An antibody Fv against an AsnC family regulator

A histidine stood at the end of a helix in the target, an AsnC family transcriptional regulator from a Lentisphaeria bacterium, its ring able to both pack and hydrogen-bond. Around it lay a site with hydrophobic and charged helical residues on one side and an exposed strand on the other. Every structure and outcome described here came from computation, and none was measured in a laboratory.

Target sequence, possibly a single domain: MVNAFILINIEGKDVREIATRLLEVEGVTEVYPIAGEYDILAVVRVADNPTLANIIVDEIIHKPGVRHTKTLFALDSYAKVDLEEVYRL

Starting Fv: VH: QVQLQESGPGLVAPSQSLSITCTVSGFSHDEYLDNWVRQPPGKGLEWLGMIDFLDFESYNSALKSRLSISKDNSKSQVFLKMNSLHTDDTARYYCARLDFSNEYYWGQGTTVTVSS VL: DIVLTQSPASLSASVGETVTITCRASGNIGKYLAWYQQKQGKSPQLLVYYASYLKDGVPSRFSGSGSGTQYSLKINSLQPDDFGSYYCQHETSSRYTFGGGTKLEIK

Numbering runs sequentially along each chain. Binder residues carry the prefix VH or VL, and all others belong to the target.

In the starting model, both antibody chains met that histidine, H62. VH covered the helix from P50 to I61 and reached the strand from H68 to F73, while VL faced N54, D58 and the loop around P64. A script chose the swaps, and each round was compared with the current lead, initially the starting Fv.

Round 1 placed VH D30E/S101T in the lead and shifted predicted binding unfavorably. VH D30 in CDR-H1 had formed a salt bridge with K70, and VH S101 in CDR-H3 a hydrogen bond with H68. Both swaps kept the functional group while adding bulk, yet the variant could not be placed reliably. Either might have been responsible.

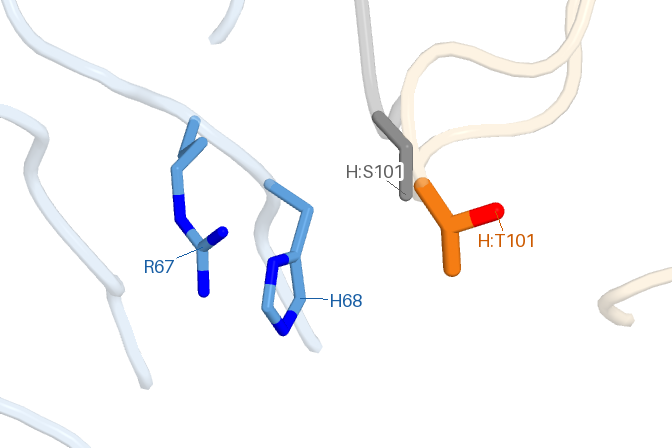
VH S101T beside R67 and H68, with the old side chain gray, the new one orange and target residues blue, as in all close-ups. Each close-up shows one of several predicted models, with close polar atoms joined by dashes; the discussion ignores those that don't recur across predictions.

In round 2, the predicted effect of VH Y104E was unfavorable. This CDR-H3 tyrosine had only grazed H62, and with glutamate the binding mode became uncertain. So slight a contact did not explain the loss, though the ring may have supported its loop.

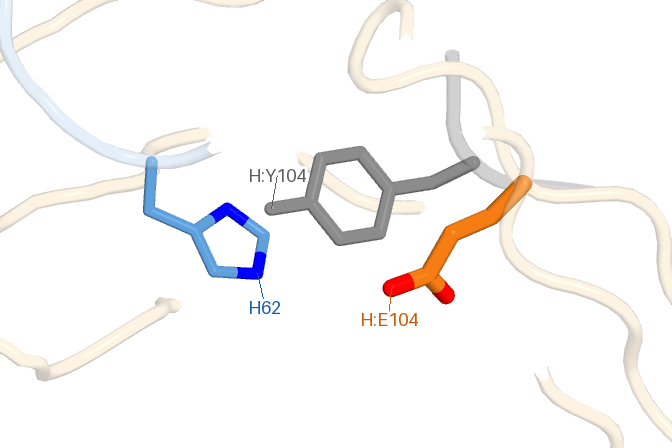
VH Y104E near H62.

With VH S101Q in round 3, modelled engagement of the target waned. No dependable arrangement replaced the one in which serine bonded to H68. Glutamine can also hydrogen-bond, so its greater length was the likelier difficulty.

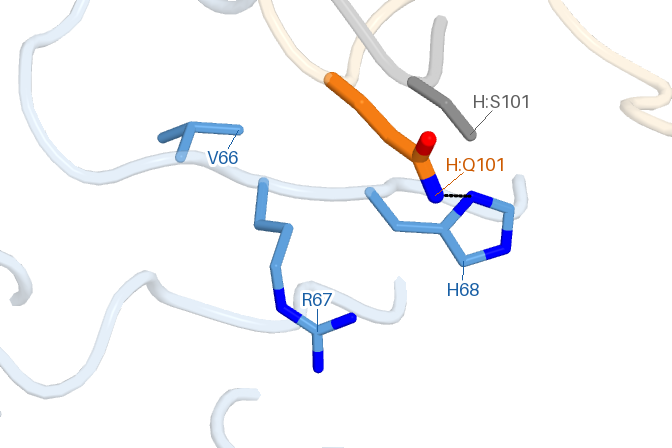
VH S101Q with V66, R67 and H68.

The computed verdict on round 4, VH D30Y/VL Y96M, was that binding worsened. The pair removed the charge facing K70 and the CDR-L3 hydroxyl bonded to D58. The resulting complex was poorly defined, and the two losses could not be separated.

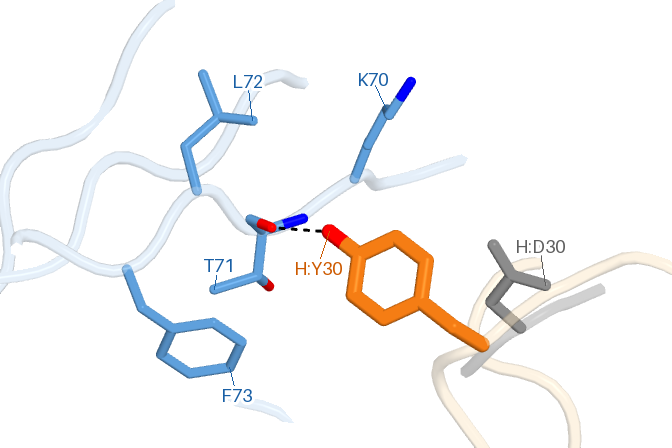
VH D30Y with K70, T71, L72 and F73.

Round 5 introduced VH L54I/VL S93A and left predicted binding about where it was. Isoleucine in CDR-H2 kept the leucine's packing against A53 and F73 and also reached N49. Alanine in CDR-L3 preserved the bond to D58, which came from the binder's backbone and needed no hydroxyl. The lead was unchanged.

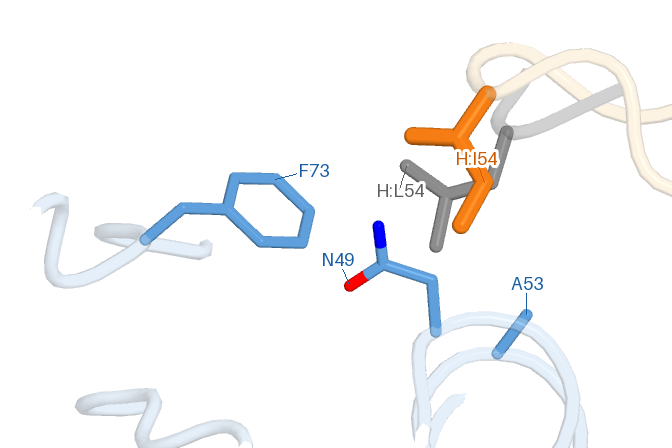
VH L54I among N49, A53 and F73.

For round 6, VH F56Y/E103K, the expected effect on binding was unfavorable. VH F56 in CDR-H2 had rested on P50, whereas VH E103 in CDR-H3 had no stable partner on the target. The variant found no convincing fit. A charge reversal can act indirectly, but the contacts did not identify a cause.

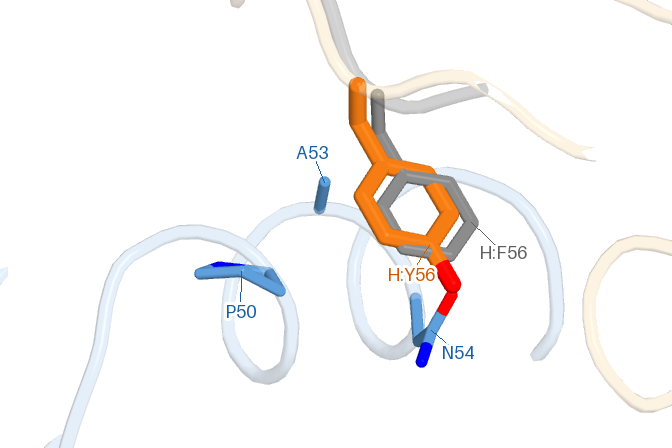
VH F56Y with P50, A53 and N54.

Predicted engagement persisted essentially unchanged with VH F56M in round 7. Methionine lay against both P50 and A53, suggesting that a flexible hydrophobic chain could stand in for the ring. Elsewhere, VL Y96 gained hydrogen bonds to H62 and the V57 backbone, while VH F100 lost touch with V57. The swap was not carried forward.

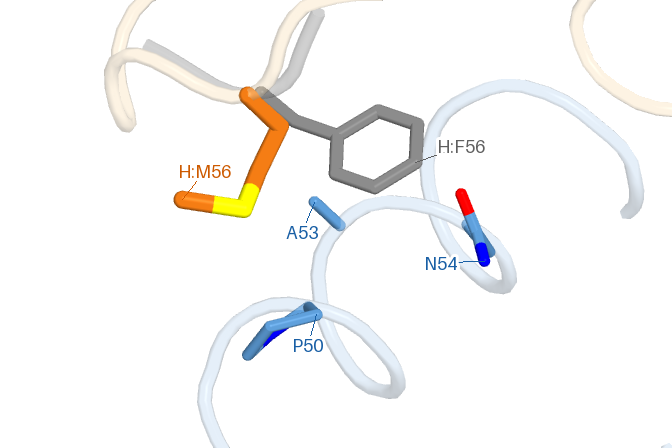
VH F56M with P50, A53 and N54.

Round 8 tried VH D30R/D52E, and computed binding worsened. Arginine put a positive charge where aspartate had paired with K70, and glutamate lengthened an acidic CDR-H2 residue that had just brushed A53. Charge repulsion or a poor match to the nonpolar helix face could each have accounted for the unresolved pose.

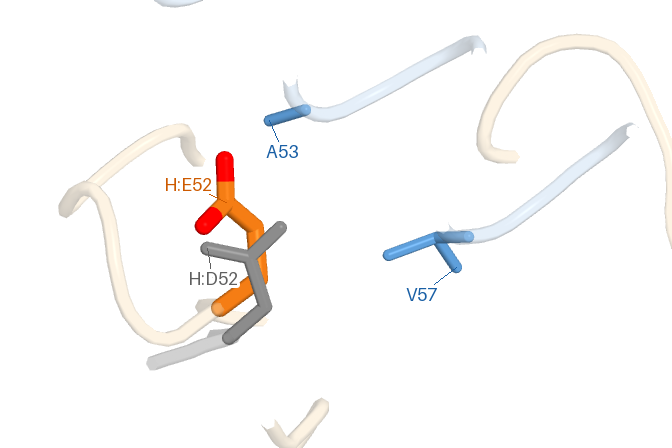
VH D52E near A53 and V57.

In round 9, VH D30L/VL Y53S moved predicted binding in the unfavorable direction. Leucine could not form the salt bridge to K70, and serine lacked the CDR-L2 ring that had lain against P64. Aromatic rings pack well on proline, so either loss was a plausible reason for the uncertain docking.

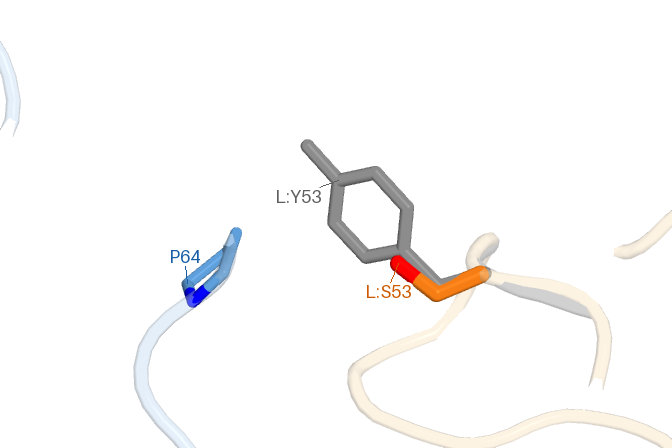
VL Y53S near P64, with the variant laid onto the earlier design's pose.

The modelled effect of VH D30S/E31S in round 10 was unfavorable. VH E31 had packed along K70 and T71 and hydrogen-bonded to both the backbone and side chain of T71. The serines removed this reach along with the CDR-H1 charges beside K70, and no trustworthy complex emerged.

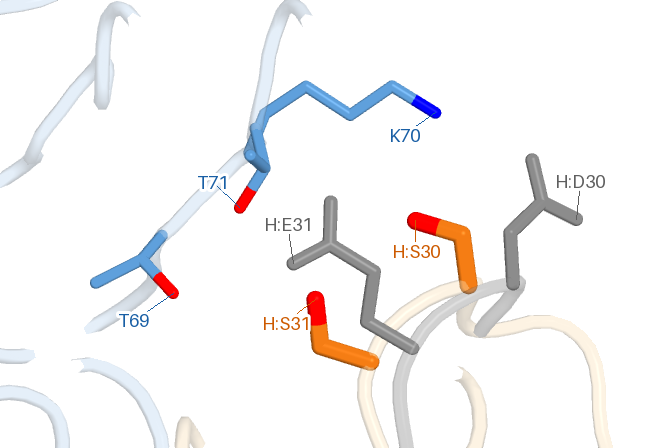
VH D30S/E31S with T69, K70 and T71, the variant laid onto the earlier design's pose.

Expected engagement weakened with VH E31W in round 11. Tryptophan offered ample surface but could not accept hydrogen bonds as the carboxylate could, and the Fv's placement was left in doubt. This single swap suggested that the strand favored glutamate's polar chemistry over bulk.

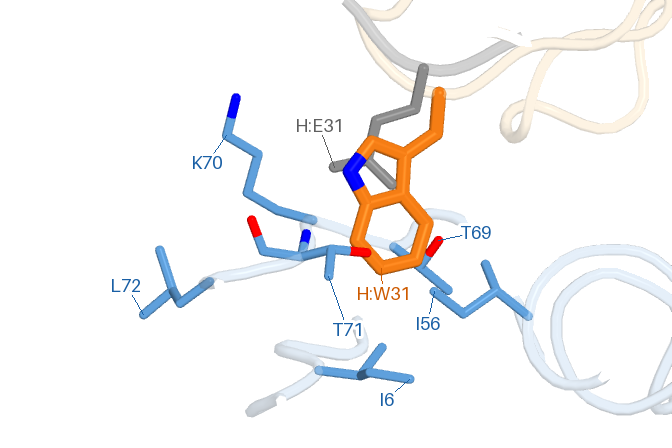
VH E31W with I6, I56 and T69 through L72, the variant laid onto the earlier design's pose.

Round 12, VH F100P/VL Y32F, returned a prediction of worse binding. VH F100 in CDR-H3 had packed against I56, V57 and I61 and bonded backbone to backbone with T69. VL Y32 in CDR-L1 had touched E59 and H62 and hydrogen-bonded to K63. Proline lacks both the aromatic ring and the backbone NH, and phenylalanine lacks the hydroxyl. Any of these could have left the pose unsettled.

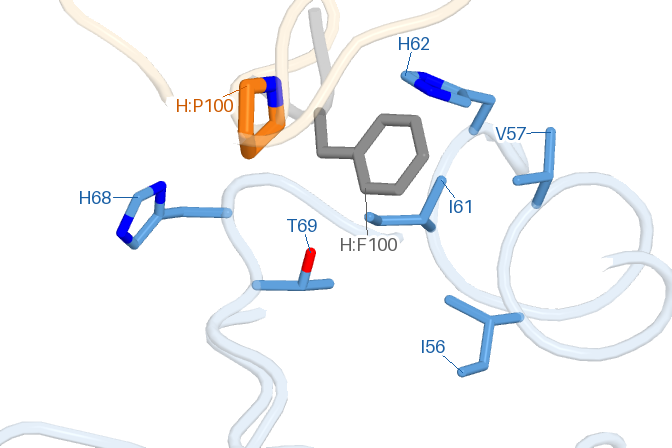
VH F100P with I56, V57, I61, H62, H68 and T69.

Round 13 put VH L54I/F56Y into the lead and shifted predicted binding favorably. Isoleucine again added N49 to its contacts with A53 and F73, and tyrosine kept a ring on P50. Neither swap had been tried alone, so the credit belonged to the pair, which became the current lead. Tyrosine's presence here suggested that the trouble in round 6 lay with VH E103K or that particular combination.

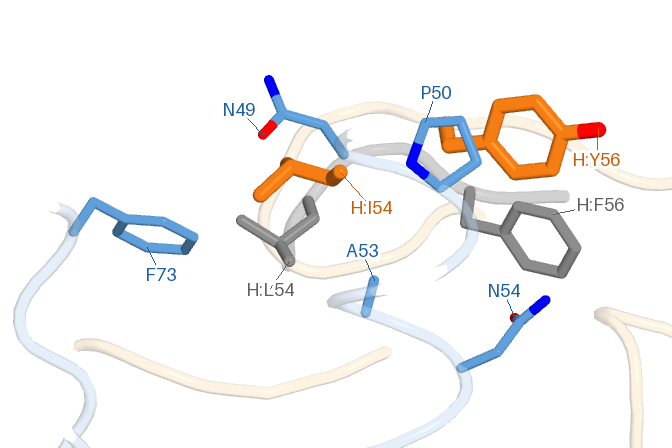
VH L54I/F56Y with N49, P50, A53, N54 and F73.

In round 14, the computed effect of VH D52F/VL S94E was strongly favorable. Where aspartate had scarcely met A53, phenylalanine packed against A53, I56 and V57. Glutamate in CDR-L3 gave up the serine's hydrogen bond to N54 and found no lasting partner. Covering nonpolar surface with a ring was the likeliest source of the gain, although the swaps were not separated.

The surrounding contacts also shifted. VH H29 came to lie on H68 and bond to the T69 backbone, and VH I54 exchanged A53 for L52. VH F100 released V57, and VH N102 lost a bond to H62. Both swaps entered the current lead.

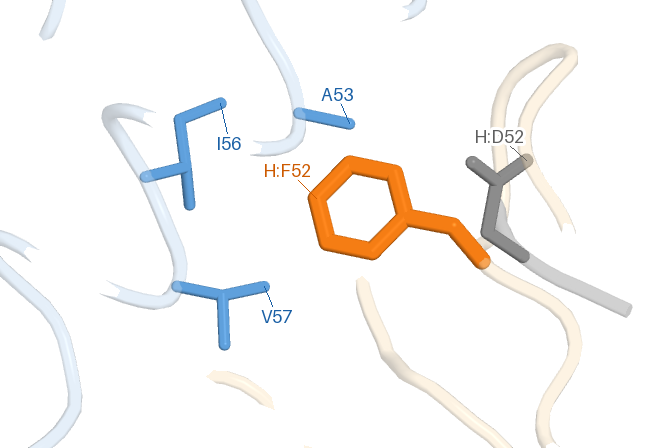
VH D52F with A53, I56 and V57.

Modelled engagement fell sharply with VL E91R in round 15. The CDR-L3 glutamate had packed against H62 and hydrogen-bonded to it. Arginine instead formed a salt bridge with D58 and a bond from its backbone to N54, with the Fv in a different pose. The new ion pair apparently could not make up for losing the arrangement around the histidine.

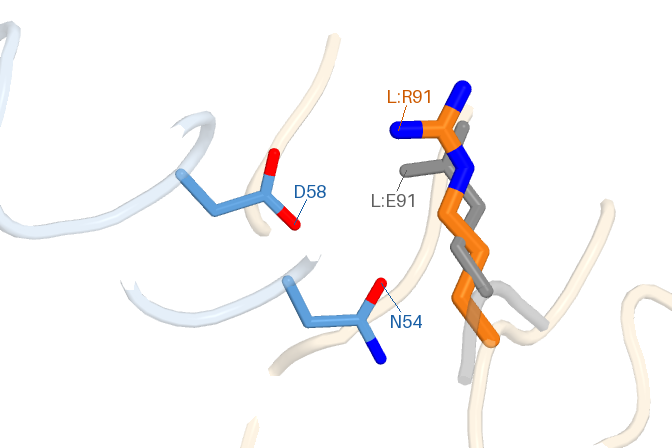
VL E91R with N54 and D58, the old binder laid onto the new pose.

The verdict on round 16, VL S93A, was improved predicted binding. In the current lead, serine hydrogen-bonded to N54 and D58. Alanine lost those side-chain bonds but retained the packing on N54 and V57 and the backbone bond to D58, while VH Y56 also lost a bond to N54. A methyl group may have suited this snug spot better than a hydroxyl that had to shed water. The swap was kept, although in round 5, paired and in another background, it had brought no evident gain.

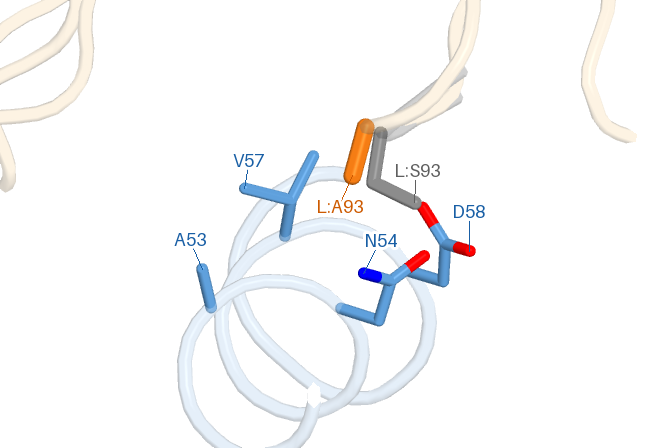
VL S93A with A53, N54, V57 and D58.

That variant was the best overall, carrying VH D52F/L54I/F56Y and VL S93A/S94E. Its modelled interface was confident, and its predicted binding far exceeded that of the start.

Final Fv: VH: QVQLQESGPGLVAPSQSLSITCTVSGFSHDEYLDNWVRQPPGKGLEWLGMIFFIDYESYNSALKSRLSISKDNSKSQVFLKMNSLHTDDTARYYCARLDFSNEYYWGQGTTVTVSS VL: DIVLTQSPASLSASVGETVTITCRASGNIGKYLAWYQQKQGKSPQLLVYYASYLKDGVPSRFSGSGSGTQYSLKINSLQPDDFGSYYCQHETAERYTFGGGTKLEIK

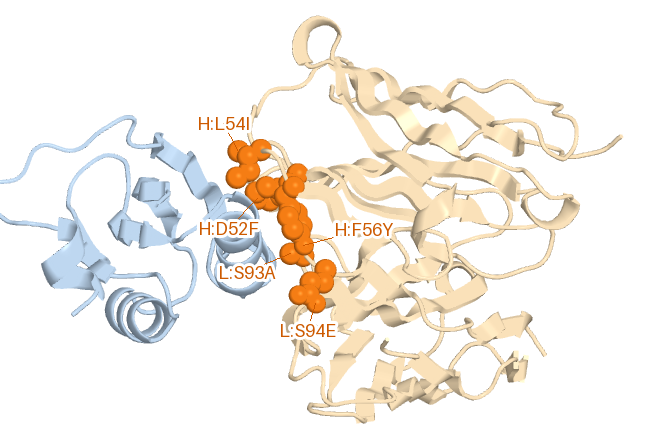
The final complex, with the target pale blue, the binder pale orange and side chains that differ from the start as orange spheres.

The predictions favored hydrophobic cover for this target's helix: aromatic rings at VH 52 and VH 100 over A53, I56, V57 and I61, supported by VH L33 and VH L98. Nearby, they favored isoleucine at VH 54 together with tyrosine at VH 56, while VH F53 rested on F73. The strand was best served by polar partners, namely glutamate at VH 31 for T71, a small serine at VH 101 for H68, and backbone pairing with T69. In VL, the preferred pattern was glutamate at 91 and tyrosine at 96 for H62, alanine at 93 against N54 and V57, and tyrosines around P64.

The changes to avoid, by these predictions, were arginine at VL 91, tryptophan at VH 31, glutamine at VH 101 and glutamate at VH 104. Keeping aspartate at VH 30 was the cautious choice, since every variant that replaced it fared worse, though it was never swapped alone and its salt bridge was not among the final contacts.